User: How can a nanobody grip a site where exposed strands mix greasy side chains with charges of both signs, next to acidic loops? The target is a 2Fe-2S iron-sulfur cluster-binding protein from Cyanophyceae.

Target: MSVNIKFVLPSGETFLLSGEEGESLLQLKQSYPSELNDLECACEGSLACSTCHVIVDKIHYPMTGEISDEENDMLDLAPKVTATSRLGCQVKLTKQLEGAIFTIPSNNRNTSLSSR

Starting nanobody: QVQLVESGGGLVQAGGSLRLSCAASGNISSIRLWGWYRQTPGSQRELVATIVLIRGEDAGNTNYVDSVKGRFTISGDNAKNTVYLQMSSLKPEDTAVYYCNLSQLPGRTVRLNEYWGQGTQVTVSS

Predicted complex (target, then binder):
Amino acid sequence: MSVNIKFVLPSGETFLLSGEEGESLLQLKQSYPSELNDLECACEGSLACSTCHVIVDKIHYPMTGEISDEENDMLDLAPKVTATSRLGCQVKLTKQLEGAIFTIPSNNRNTSLSSR
Amino acid sequence: QVQLVESGGGLVQAGGSLRLSCAASGNISSIRLWGWYRQTPGSQRELVATIVLIRGEDAGNTNYVDSVKGRFTISGDNAKNTVYLQMSSLKPEDTAVYYCNLSQLPGRTVRLNEYWGQGTQVTVSS
């Protein structure tokens, strides 16, 4: 069953993307690579990076599932972490997440690469 | 183009009820993500309730922030292109400007068009 979710990019652009129940946001990025280019996911879900960091809206955050100690440890290293942050590779789509809003934080760790 | 007009705000005593309305005019798409937000001076807008309406489906998917569960109900009227927020058991903490928001797909693209209402004041006195 498909799930419709909203993404807010650092540019301010917003997209409504459709994924299947059971897919992670990493898998969704793989279906929409140009739209979700800012969601890097460098470690491909291994919890060895924080580049799949998303900020979840307060309504749907409790519906994203439990956060493991490993994810929490990696989130502590993420720039711009918030009280409703998750690593997208750990968030699986369910019908409860229909209409959820995920915000991709701006990439401050690459300031030397984005300087102009 | 879509315009959103909110109505139904006002002053009410604690424990009372209000129903907010948000009517959309213009081209309405088959998938519509509606939200009610609220904002107090000096704070960011807070998402309060959502409803997802999809053409051909009988019921909208609804969700609420924990602080209003059991007290507020969001609903839609597809014939009138209107969403409502029924607010019951109101508390002084619910005092805010309430905004409706609509996100929809204008065509065969995944890029959303987003629209905001002007806001309606809700004041809950003790």

Model: It has to cover nonpolar surface while finding partners for the polar groups it buries. All structures and binding effects here are computed, and none are measured. Numbering runs sequentially along each chain, without an antibody scheme. Each round compares a nanobody mutation with the reference, the best design so far.

User: What does N101->A do, at the base of CDR3?

Model: It is predicted to diminish binding sharply. N101 only grazes target K6, yet with alanine no reliable complex emerges. The lost amide may support the loop or the lysine.

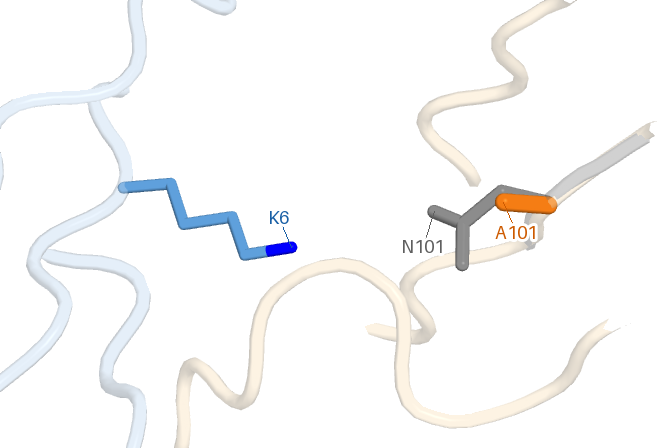
N101->A laid onto the earlier pose near K6, with the old side chain gray, the new one orange and target residues blue. These views use one predicted model apiece and draw its polar contacts as dashes; the description keeps to bonds found in a majority of the models.

User: And I54->L in CDR2?

Model: The nanobody is far less likely to bind, by the model. I54 brushes target N4 and E98, while the leucine variant has no dependable placement. Such light contacts don't explain the loss.

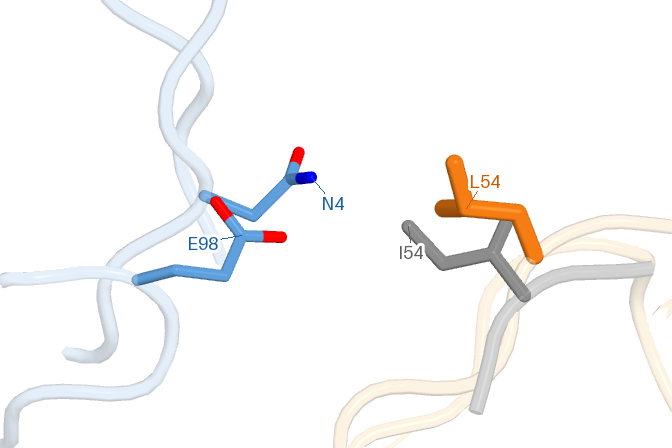
I54->L beside target N4 and E98.

User: How about L112->Y in CDR3?

Model: Expect greatly reduced affinity. L112 lies against target K6, T14, F15 and L16, and its backbone hydrogen-bonds to that of T14. Tyrosine leaves the docking uncertain, perhaps because its ring is too bulky so close to the strand.

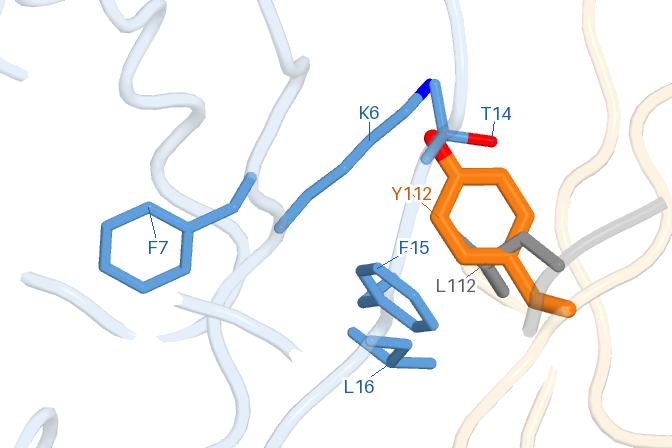
L112->Y among target K6, T14, F15 and L16.

User: What about its neighbor, with R111->D?

Model: Predicted binding falls steeply. R111 forms a salt bridge with target E13 and rests on F15. Aspartate yields no convincing complex, probably because it brings negative charge toward E13.

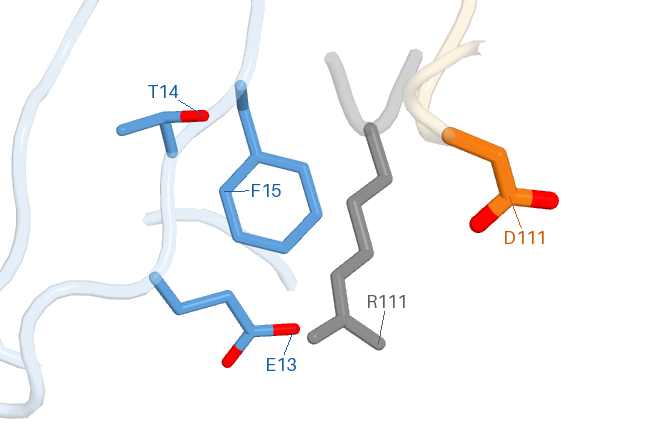
R111->D near target E13, T14 and F15.

User: What follows from V52->H in CDR2?

Model: This is expected to reduce affinity severely. V52 sits against target E98, and with histidine the model finds no trustworthy arrangement. A larger, polar ring may fit poorly against that loop.

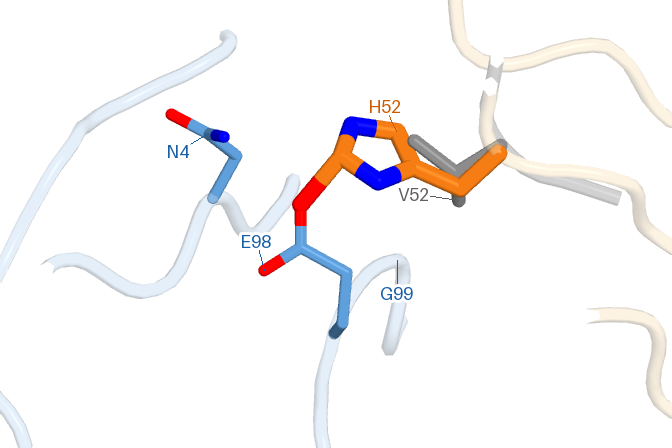
V52->H beside target N4, E98 and G99.

User: And L33->T in CDR1?

Model: By the model, binding becomes much less likely. L33 covers target K6 and L16, whereas the threonine variant cannot be placed reliably. A shorter side chain plausibly fails to reach them.

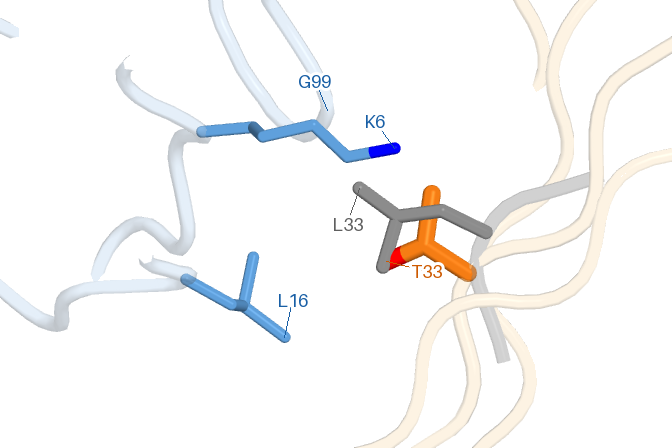
L33->T near target K6, L16 and G99.

User: What happens with D58->Y in CDR2?

Model: It is predicted to diminish binding. D58 has no lasting contact with the target, and tyrosine leaves the pose in doubt, so the contacts offer no explanation.

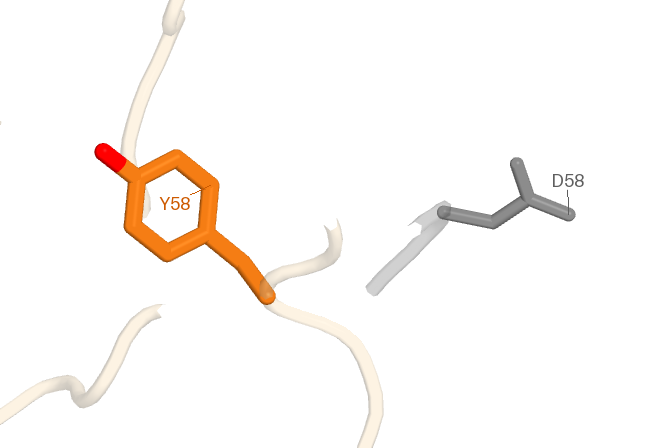
D58->Y laid onto the earlier pose, with no target residue close enough to draw.

User: How does E114->D in CDR3 fare?

Model: It is expected to enhance affinity. Aspartate keeps glutamate's salt bridge to target K6 and adds contact with T14. One fewer methylene may hold the charge pair more snugly. This variant replaces the starting design as the reference, and some of its other modelled contacts shift too.

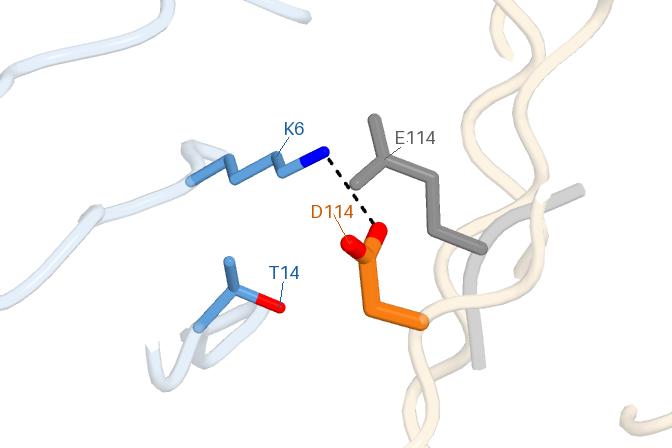
E114->D with target K6 and T14.

User: What does Q104->I do in CDR3?

Model: The model makes binding far less likely. Q104 skims target L16, while isoleucine has no consistent partner. Elsewhere, binder I31, V110 and R111 gain contacts on target F15 or L16, but binder L33 leaves target G99, V65 leaves I59, and N101 loses a hydrogen bond to K6. The interface seems to shift unfavorably.

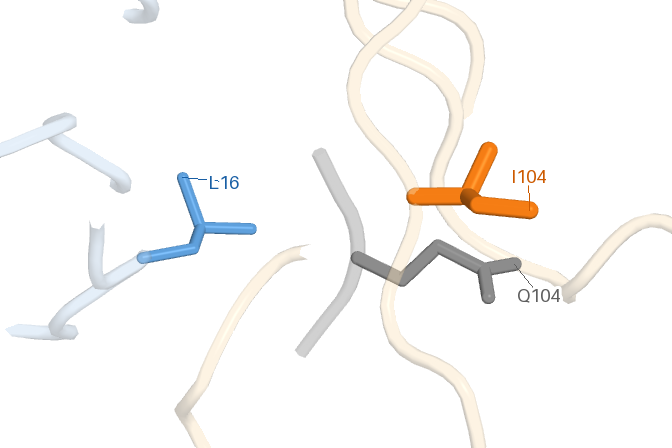
Q104->I near target L16.

User: And V110->H, also in CDR3?

Model: Expected affinity drops. V110 has no stable target contact in this reference, and histidine only brushes target F15. Binder N63 and L112 gain hydrogen bonds to target E98 and T14, and binder R111 meets F15, so the contacts don't account for the decline.

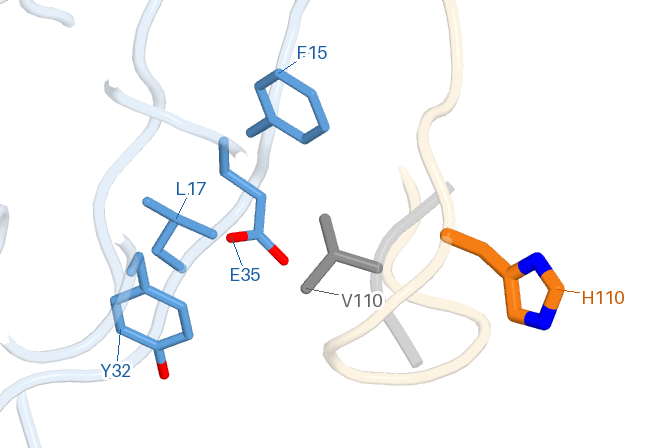
V110->H among target F15, L17, Y32 and E35.

User: What about I31->L in CDR1?

Model: It is predicted to diminish binding greatly. Isoleucine lightly touches target N4 and L16, while leucine settles onto L16. Binder V110, R111 and L112 gain contacts, but binder L33 loses target L16, V65 loses I59, and N101 loses its bond to K6. The new leucine may displace L33.

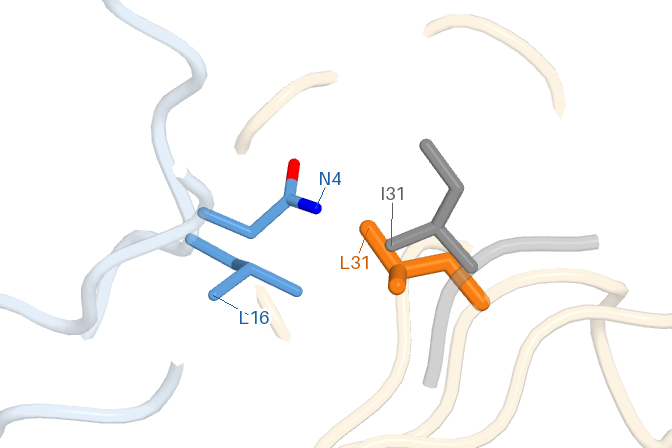
I31->L beside target N4 and L16.

User: How does L33->V compare?

Model: This variant is much less likely to bind, by the model. L33 spans target K6, L16 and G99 here, and valine gives no credible complex. Valine is nonpolar but short and beta-branched like threonine, suggesting that leucine's reach and shape matter.

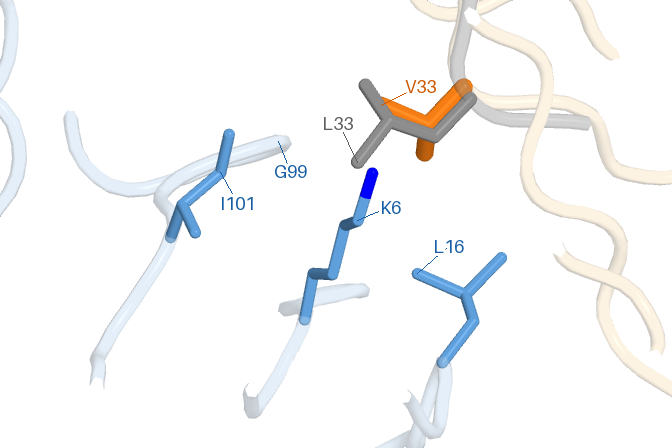
L33->V near target K6, L16, G99 and I101.

User: And L112->S?

Model: That is predicted to boost binding. In this reference leucine only grazes target T14, while serine lightly meets T14, F15 and L16. Given the tyrosine result, a small side chain may let CDR3 approach the strand more easily. S112 joins D114 in the reference.

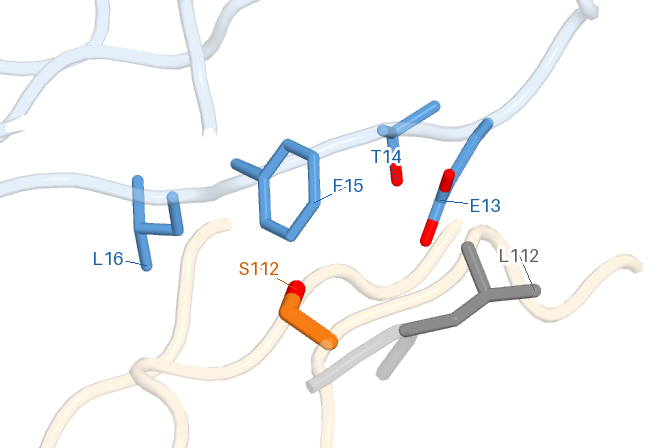
L112->S along target E13, T14, F15 and L16.

User: What comes of T109->R in CDR3?

Model: A large reduction in affinity is expected. T109 makes no persistent target contact, and the arginine variant has no well-defined pose. The contacts leave the cause open.

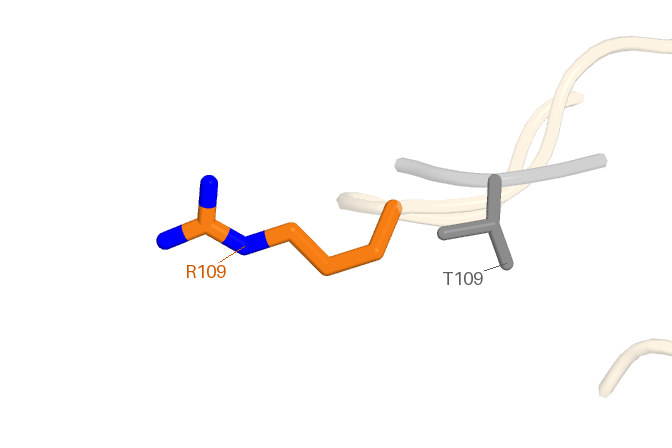
T109->R laid onto the earlier pose, with no target residue close enough to draw.

User: And N113->V, in the same loop?

Model: The nanobody is more likely to bind, by the model. Both side chains just brush target T14. Binder V110 gains a backbone hydrogen bond with target L16, and binder N63 gains contact with M63 and a hydrogen bond to the Q96 backbone. Meanwhile, binder L33 loses target L16, N63 loses I59, and N101 loses its bond to K6. Valine favors extended backbones, which may help CDR3 pair with the strand. V113 is carried forward.

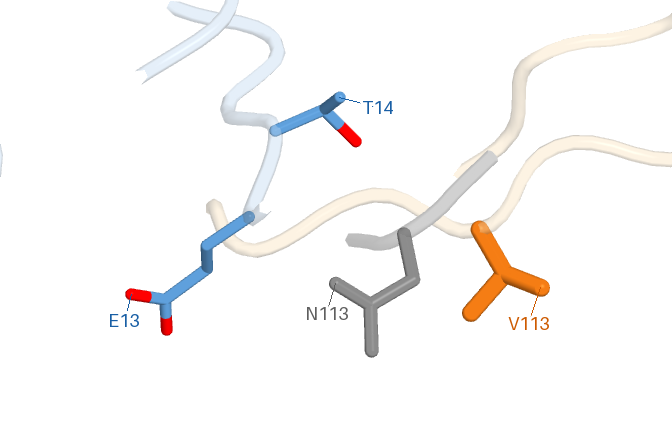
N113->V near target E13 and T14.

User: What does R111->K do?

Model: Predicted binding is essentially unchanged. Like arginine, lysine lies against target E13 and F15 and forms a salt bridge with E13. Together with the aspartate result, this points to a need for a long, positive side chain. The reference keeps arginine.

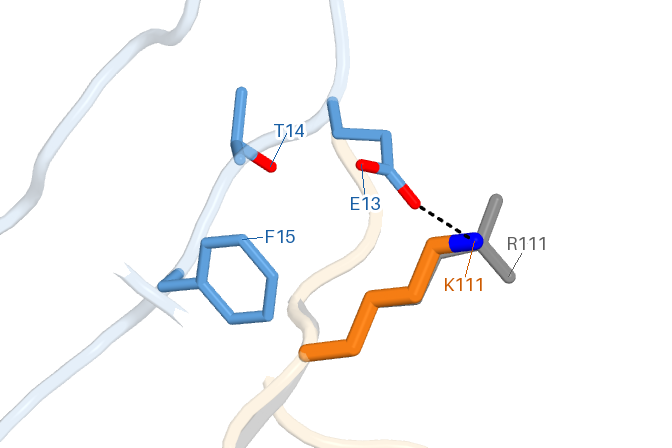
R111->K with target E13, T14 and F15.

User: And S112->Q?

Model: It is expected to reduce affinity substantially. S112 now hydrogen-bonds to target T14 through both backbone and side chain, and glutamine keeps no regular contact. The contacts gained with V113 disappear, and those lost then return. Polarity alone seems insufficient: serine's small size probably matters, consistent with the leucine and tyrosine results.

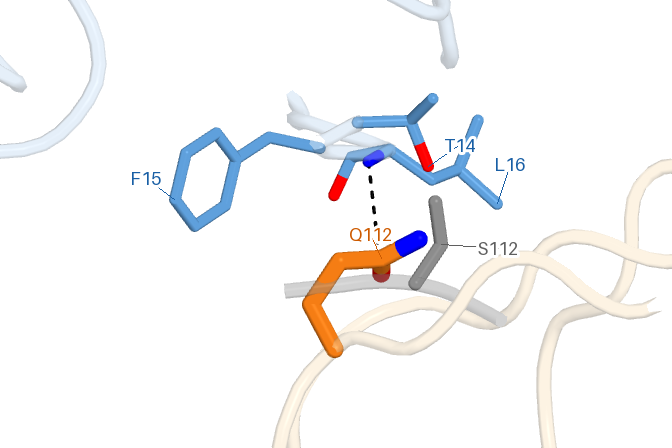
S112->Q beside target T14, F15 and L16.

User: Which design comes out best overall?

Model: The one carrying E114->D, L112->S and N113->V. It is predicted to bind far better than the start, with a confidently modelled interface.

Final nanobody: QVQLVESGGGLVQAGGSLRLSCAASGNISSIRLWGWYRQTPGSQRELVATIVLIRGEDAGNTNYVDSVKGRFTISGDNAKNTVYLQMSSLKPEDTAVYYCNLSQLPGRTVRSVDYWGQGTQVTVSS

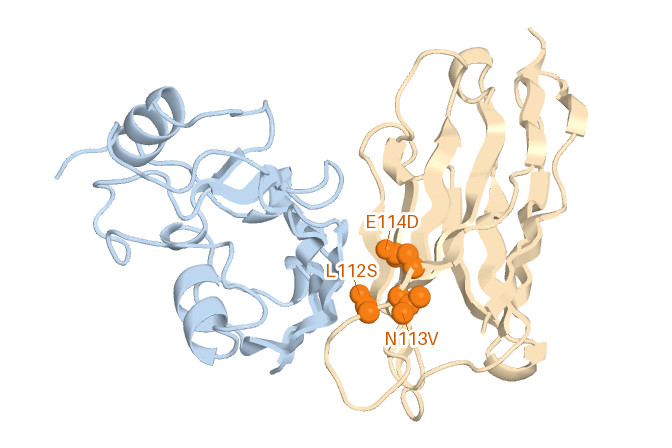
The whole final complex, with the target pale blue, the nanobody pale orange and side chains that differ from the start as orange spheres.

User: So what does this target want from a binder?

Model: The predictions favor a CDR3 that runs along the target's strand, with binder V110 and S112 pairing their backbones with target L16 and T14. They favor a small hydroxyl side chain at binder 112, valine at 113, and valine at 110 against target L17, Y32 and E35. Matched charges flank this pairing: arginine or lysine at binder 111 for target E13, and aspartate at 114 for target K6.

Binder L33 and S103 also hold target K6, through nonpolar contact and a hydrogen bond respectively, while binder L105 covers target L16. At a second patch, binder V52 and N61 meet target E98, L47 meets D57 and I59, and T50 and N63 meet H60. Of these second-patch positions, only 52 is tested.

The predictions disfavor long or bulky side chains at binder 112, an acid at 111, shorter side chains at 33, and histidine at 52 or 110. They also favor keeping binder I31, I54, D58, N101, Q104 and T109, where the one substitution tried at each lowers predicted binding despite little or no direct contact in the final design.